# Swapping side chains on a minibinder for GrpE

Our target was the protein GrpE from Moraxellaceae.

Target sequence: MTEQTQDITNEETTATEQVAGETCELTAKIAELEAQVKEAKDAAARANAESYNAQRRMEQETDKAKKFALQKFAKELLDVVDNLERGLEASEKSGTDESVLEGLRLTHKSLLSVLERNGVIAVGEVGESFNPDLHEAVGIFPDADKDTIGQVLQKGYTLNERSIRPAMVLVGA

Starting binder: GRRILRVRRADDDIELRLVYDVDEEEGELITRMRNRRTGRVRVSVVPVNRLSAERILRDPEEYFRRAREALRRYPGFYRR

In silico complex, binder last:
Amino acid sequence: MTEQTQDITNEETTATEQVAGETCELTAKIAELEAQVKEAKDAAARANAESYNAQRRMEQETDKAKKFALQKFAKELLDVVDNLERGLEASEKSGTDESVLEGLRLTHKSLLSVLERNGVIAVGEVGESFNPDLHEAVGIFPDADKDTIGQVLQKGYTLNERSIRPAMVLVGA
Amino acid sequence: GRRILRVRRADDDIELRLVYDVDEEEGELITRMRNRRTGRVRVSVVPVNRLSAERILRDPEEYFRRAREALRRYPGFYRR
Repeated sequence: MTEQTQDITNEETTATEQVAGETCELTAKIAELEAQVKEAKDAAARANAESYNAQRRMEQETDKAKKFALQKFAKELLDVVDNLERGLEASEKSGTDESVLEGLRLTHKSLLSVLERNGVIAVGEVGESFNPDLHEAVGIFPDADKDTIGQVLQKGYTLNERSIRPAMVLVGA
Repeated sequence: GRRILRVRRADDDIELRLVYDVDEEEGELITRMRNRRTGRVRVSVVPVNRLSAERILRDPEEYFRRAREALRRYPGFYRR
């Protein structure tokens, strides 16, 4: 081992230490970049989850709004339906011409059909079991069976299965 | 003279009154209800025949007890 051999050894040792140092630095950089990629992927996943949840929430609110957009209008229209039904009953009792009565009956049927197509369904018929979600008992009908509707004083209606007006009924005791 | 039977039962919120003409075999059952939440009073008048009157008159206390239970048991009495 001469000075040259030590110089070669020192250069080789120095080069090996530089390569080892560069490899260690590169390994640390790779780990840092992998951590940054993981953080970015995690952030993207959170952002996607947040976006999905916000979209789902907005879709739910939109569906609710669409389902019940008609509530005020339908509720106000029910008075018109009630008046038509009352007018029909009066006309039938007064001996009104049958062709006029039939026209009114068809109009009434068409009106109920329009309501039904829009999710507005009449409730409350004689003989039905009393249902407190749909009916309000306002008196006793002696000839009806217990818990059975004996008479309907005013029809109720649902909008998409939610009551917008309970039927007013007399029930059996 | 006519024979009129009158039976009345009431509590704070509900009144039942039967008025029955025995000779004509017809009458009325009158229900008065006060809504506890709103104070609104509703009255119904229902015609009764002999068979219904006999059911009521056989045991008026029991009939009125059942009627009160029916009217109060239904959640419509408390209204949401």

Every structure and outcome here is a computed best guess, and nothing was measured.

## 1. T31Q and G76R

We began with T31Q and G76R, a pair predicted to be very harmful. The binder's T31, on its third strand, had rested against GrpE's G139, while G76 sat in a loop without a lasting partner. The variant could not be placed reliably, so we could not tell which swap was responsible.

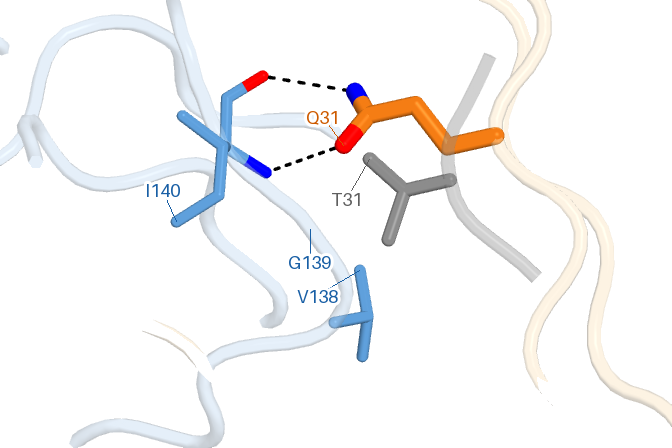
T31Q near GrpE's V138, G139 and I140, with the old side chain gray, the new one orange and target residues blue. Each close-up shows one of several predicted models, with close polar atoms joined by dashes; a bond that most other predictions lack is treated as absent in the text.

## 2. N49K and G76R

N49K with G76R was superior by the score. In the binder's loops, N49 had only grazed GrpE's D143, and K49 found no regular partner. R76, however, hydrogen-bonded to the target's D133 backbone and lay against its P166. Arginine's reach may have helped, though the credit belonged to the pair. This became the working design.

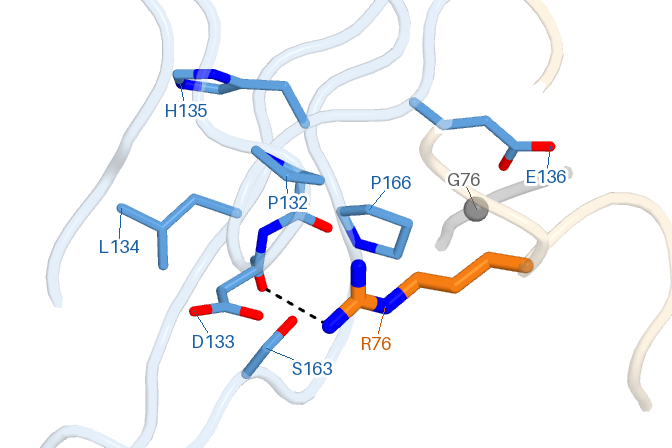
G76R near GrpE's D133 and P166, with the old binder overlaid on the new pose.

## 3. T31L and F77Y

Next came T31L and F77Y, which proved far inferior by the score. Leucine removed the hydroxyl beside GrpE's G139, and tyrosine added one to a loop residue that had brushed the target's E136. With no trustworthy pose to inspect, the cause stayed open, and we dropped both swaps.

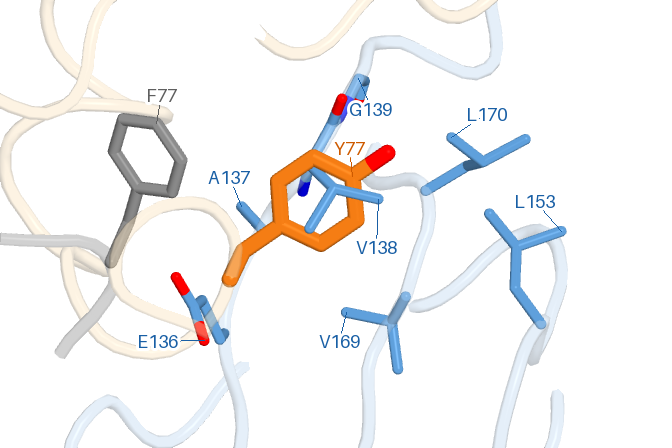
F77Y near GrpE's E136 and V138, with the variant overlaid on the earlier pose.

## 4. T31Q and F77Y

Pairing T31Q with F77Y was predicted to be harmless, though no gain. Q31 touched GrpE's G139 and I140 and hydrogen-bonded to the I140 backbone, while Y77 leaned on the target's V138. Only position 31 differed from round 3, suggesting that a polar side chain suited this stretch of backbone better than leucine. Since glutamine had also appeared in round 1, context evidently mattered. The working design stayed.

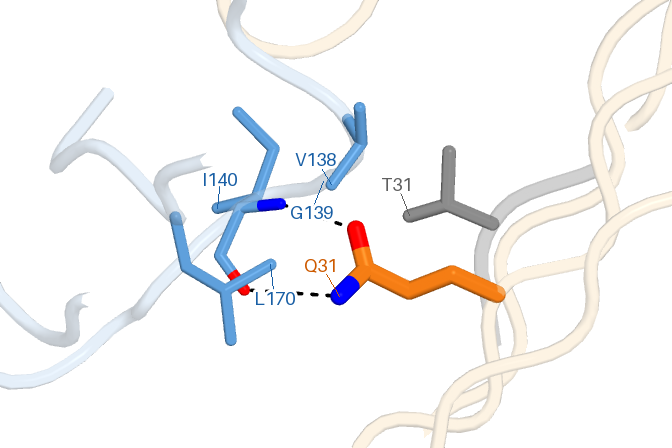
T31Q beside GrpE's V138, G139 and I140.

## 5. V46A

V46A, on the fourth strand, was predicted to be helpful. Valine had touched GrpE's F141, P142 and L170, and alanine kept only F141. But the binder's P47 now met F141, its V48 met P142, and its T31 hydrogen-bonded to the target's I140 backbone. Trimming the side chain probably let the neighbours settle closer. We carried A46 forward.

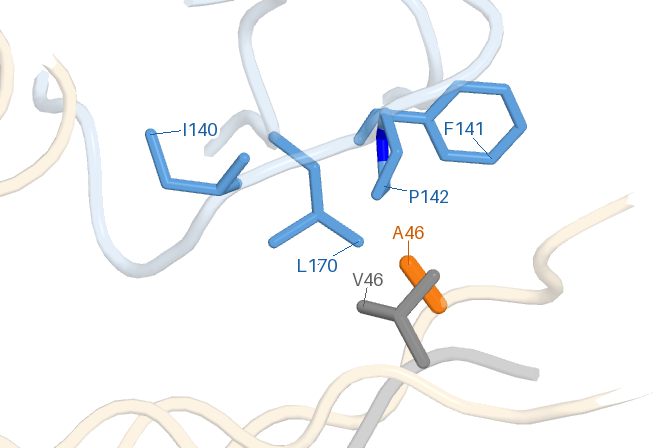
V46A beside GrpE's F141, P142 and L170.

## 6. S52K

By the score, S52K was far inferior. Serine, in the first helix, had nestled against GrpE's P142 and hydrogen-bonded to both its backbone and D143. With lysine the binder shifted, and K52 bonded to the target's A137 backbone instead. A positive charge near an aspartate might sound attractive, but the long chain apparently did not fit. We kept serine.

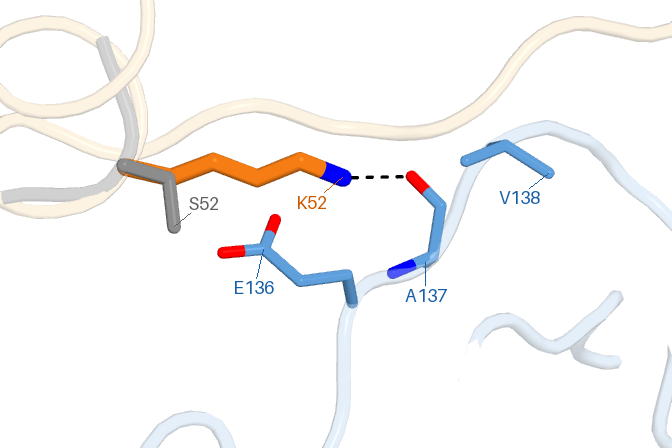
S52K near GrpE's E136, A137 and V138, with the old binder overlaid on the new pose.

## 7. L16W

On the second strand, L16W was predicted to be neutral. Leucine had scarcely reached GrpE's I140, and the larger tryptophan packed against it. Meanwhile, the binder's T31 and S52 lost their hydrogen bonds to the target's backbone, perhaps cancelling the benefit. Leucine stayed.

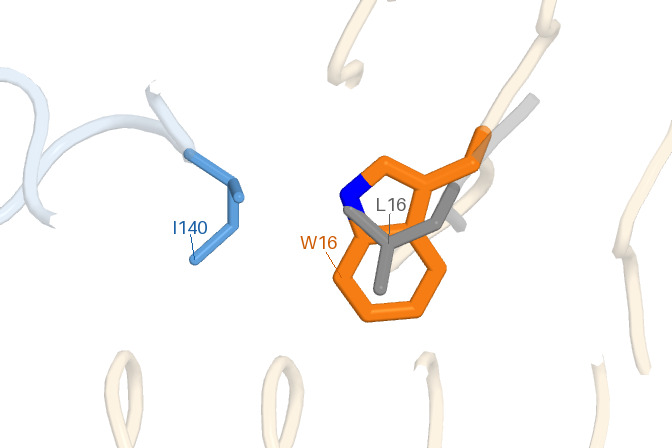
L16W beside GrpE's I140.

## 8. S52H

S52H came out inferior by the score. Histidine still touched GrpE's P142 and hydrogen-bonded to D143, but lacked serine's bond to the P142 backbone. The binder's V48 and K49 also lost their hold on that target loop, as though the ring had propped them away. We discarded it.

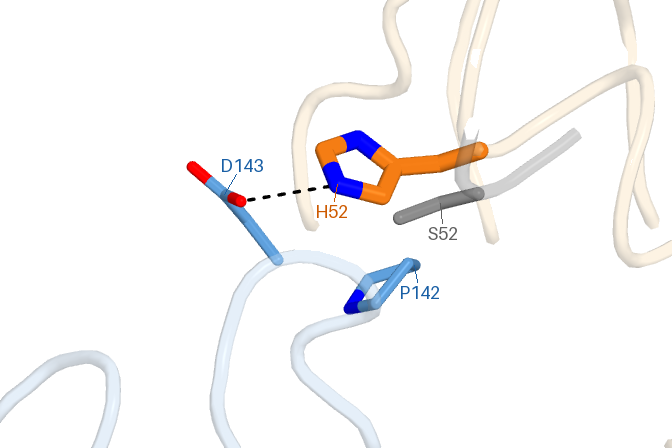
S52H beside GrpE's P142 and D143.

## 9. R55V and I56F

Together, R55V and I56F left the score essentially level. In the first helix, R55 had skimmed GrpE's P142 and I56 had packed against it, and neither replacement held a contact. These positions seemed peripheral, but there was no gain to carry forward.

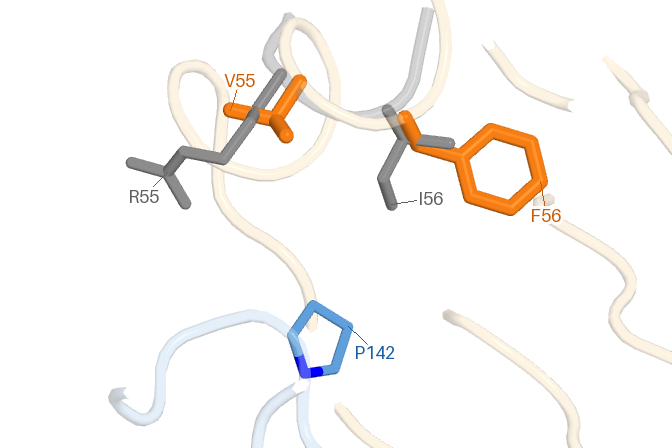
R55V and I56F near GrpE's P142.

## 10. P75R

The loop swap P75R was predicted to be harmless. Proline had lain against GrpE's E136, yet arginine formed no lasting contact, despite the opposite charge. The binder's Y74 picked up the target's A137, D147 and V171 while other contacts lapsed, which looked like an even trade. We retained proline.

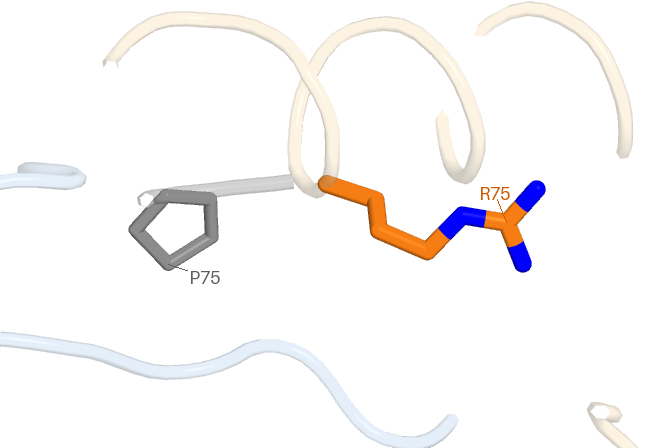
P75R, with the old binder overlaid on the new pose and no target residue close enough to draw.

## 11. S52N

For S52N, the prediction was harmful. Like histidine, asparagine kept the hydrogen bond to GrpE's D143 but lost the one to the P142 backbone, and the binder's V48 and K49 again let go. All three replacements were larger than serine, so limited room was a plausible common cause. S52 remained.

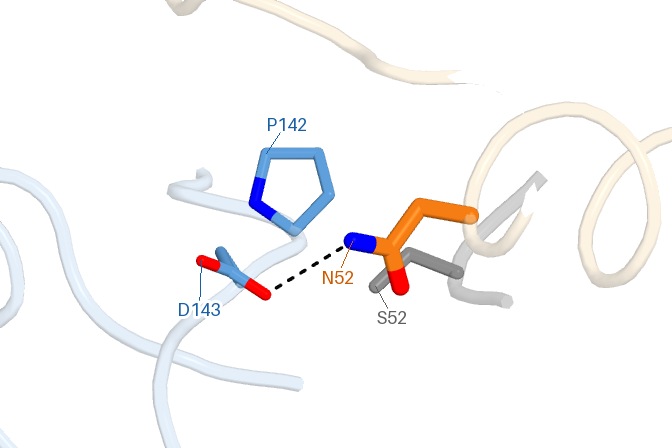
S52N beside GrpE's P142 and D143.

## 12. L71I and R73N

Combining L71I with R73N was predicted to be severely harmful. From the second helix, L71 had spanned GrpE's A137, G139 and I140, whereas isoleucine, branching nearer its backbone, reached only I140. In the following loop, uncharged N73 gave up arginine's salt bridge with the target's D147. Either loss could have mattered, and we kept neither swap.

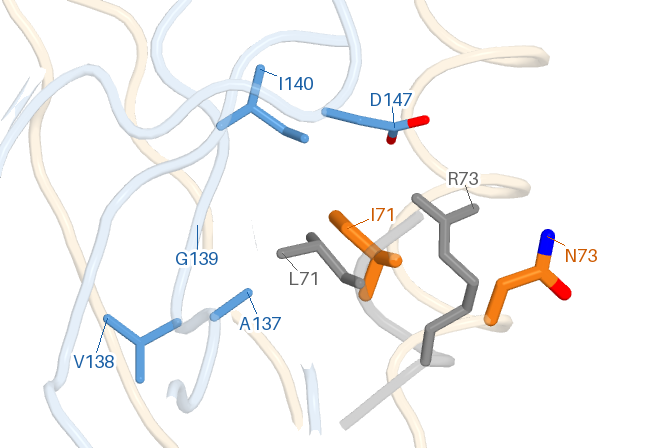
L71I and R73N near GrpE's A137, G139, I140 and D147.

## 13. M33L and R76L

M33L with R76L was neither superior nor inferior by the score. On the third strand, leucine covered GrpE's V138 as methionine had, a like-for-like hydrophobic exchange. R76 by now only brushed the target's P132, so L76's lack of contacts probably cost little. The working design was unchanged.

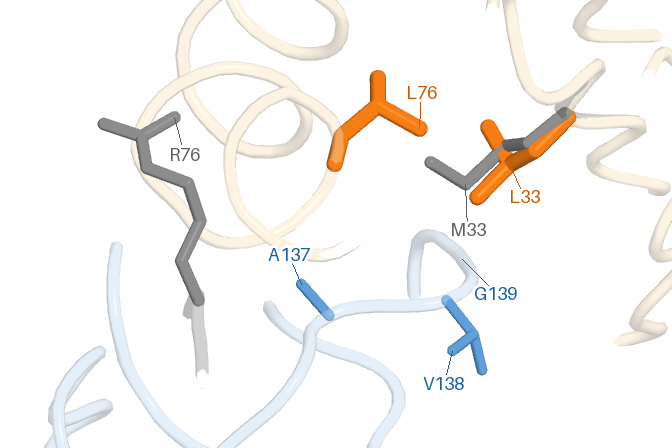
M33L and R76L, with GrpE's A137, V138 and G139.

## 14. R55S and P75I

The pair R55S and P75I was predicted to be very harmful. The old residues had grazed GrpE's P142 and rested on its E136, respectively, and the variant had no dependable pose. Both positions had tolerated other swaps, so those contacts did not explain the result. We set the pair aside.

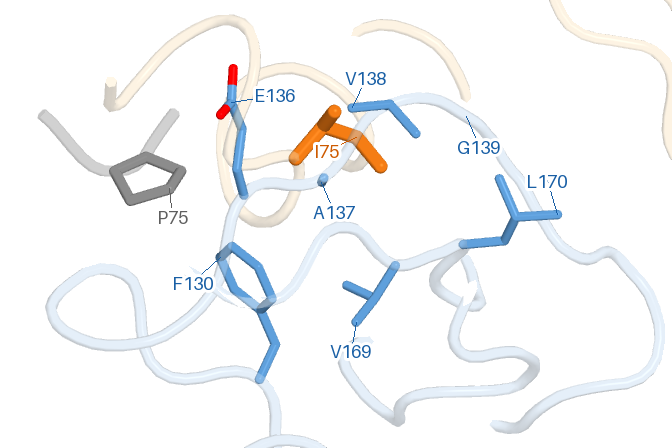
P75I near GrpE's E136, A137 and V138, with the variant overlaid on the earlier pose.

## 15. L16V

L16V ranked far inferior by the score. Valine lost leucine's faint touch on GrpE's I140, and the binder moved, with its L29 leaving I140 and its T31 leaving G139 and I140. Since tryptophan had been tolerated, position 16 may have needed enough bulk to support these neighbours. We kept leucine.

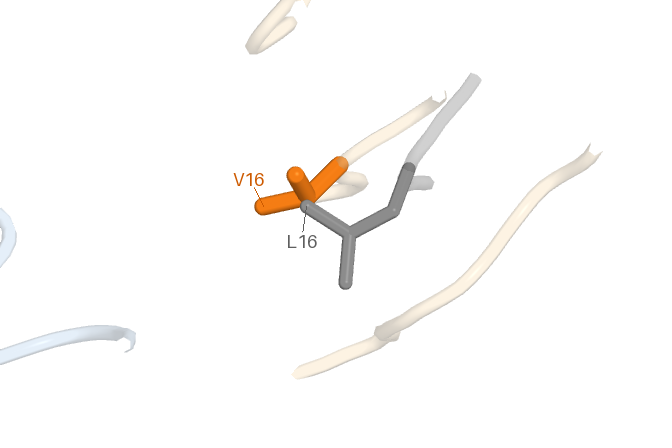
L16V, with the old binder overlaid on the new pose and no target residue close enough to draw.

## 16. Y74R and F77Q

Swapping in Y74R and F77Q was predicted to be helpful. Y74 had lacked a regular partner, and F77 had packed against GrpE's R165 and P166. The new loop residues only skimmed the target's P132 and D133, though the binder's R76 gained a backbone hydrogen bond to D133. Polar residues may have suited this exposed edge, but the contacts explained little. We kept both.

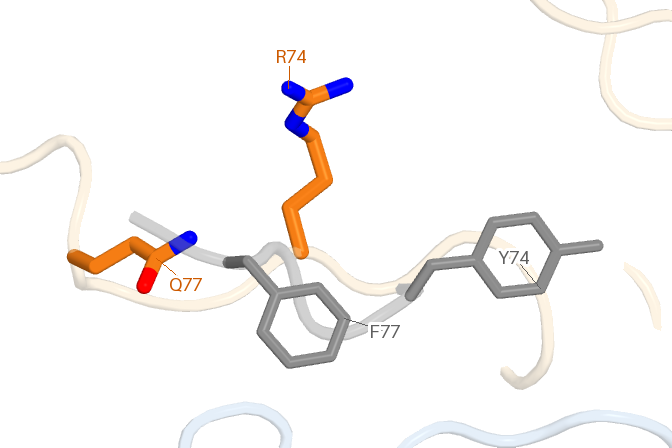
Y74R and F77Q, with the old binder overlaid on the new pose and no target residue close enough to draw.

## What GrpE asked of a binder

The best design carried V46A, N49K, Y74R, G76R and F77Q. It was far superior to the start by the score, and its interface was modelled with confidence.

Final binder: GRRILRVRRADDDIELRLVYDVDEEEGELITRMRNRRTGRVRVSVAPVKRLSAERILRDPEEYFRRAREALRRRPRQYRR

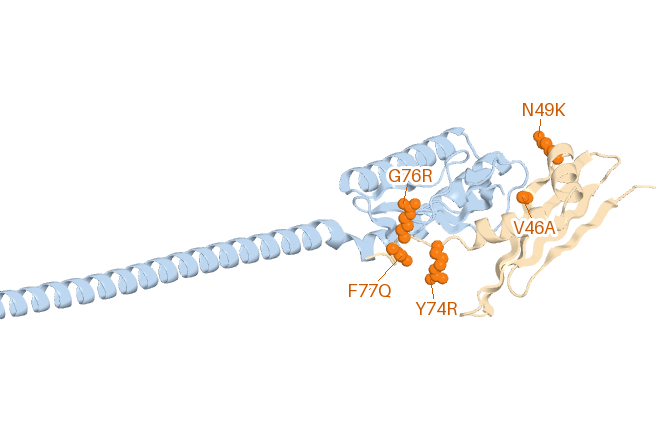
The final complex, with GrpE pale blue, the binder pale orange and the changed side chains as orange spheres.

The predictions favored hydrophobic cover over GrpE's A137 to P142. The binder's L29, Y63, A67 and L71 surrounded the target's I140, while its M33, or a leucine there, lay over V138. Its A46 and P47 met F141, and V48 sat against P142.

They also favored small polar side chains facing the target's backbone, with the binder's S44 bonding to V138, T31 to I140, and S52 to P142 as well as to D143. At the edge, the binder's R73 paired with GrpE's D147. That arginine and L71 looked worth preserving, although they were only changed together.

The swaps to avoid, by these predictions, were enlarging the binder's S52, shrinking L16 to valine and putting leucine at 31. Position 46 preferred alanine to valine, a reminder that a smaller side chain could improve the fit of those around it.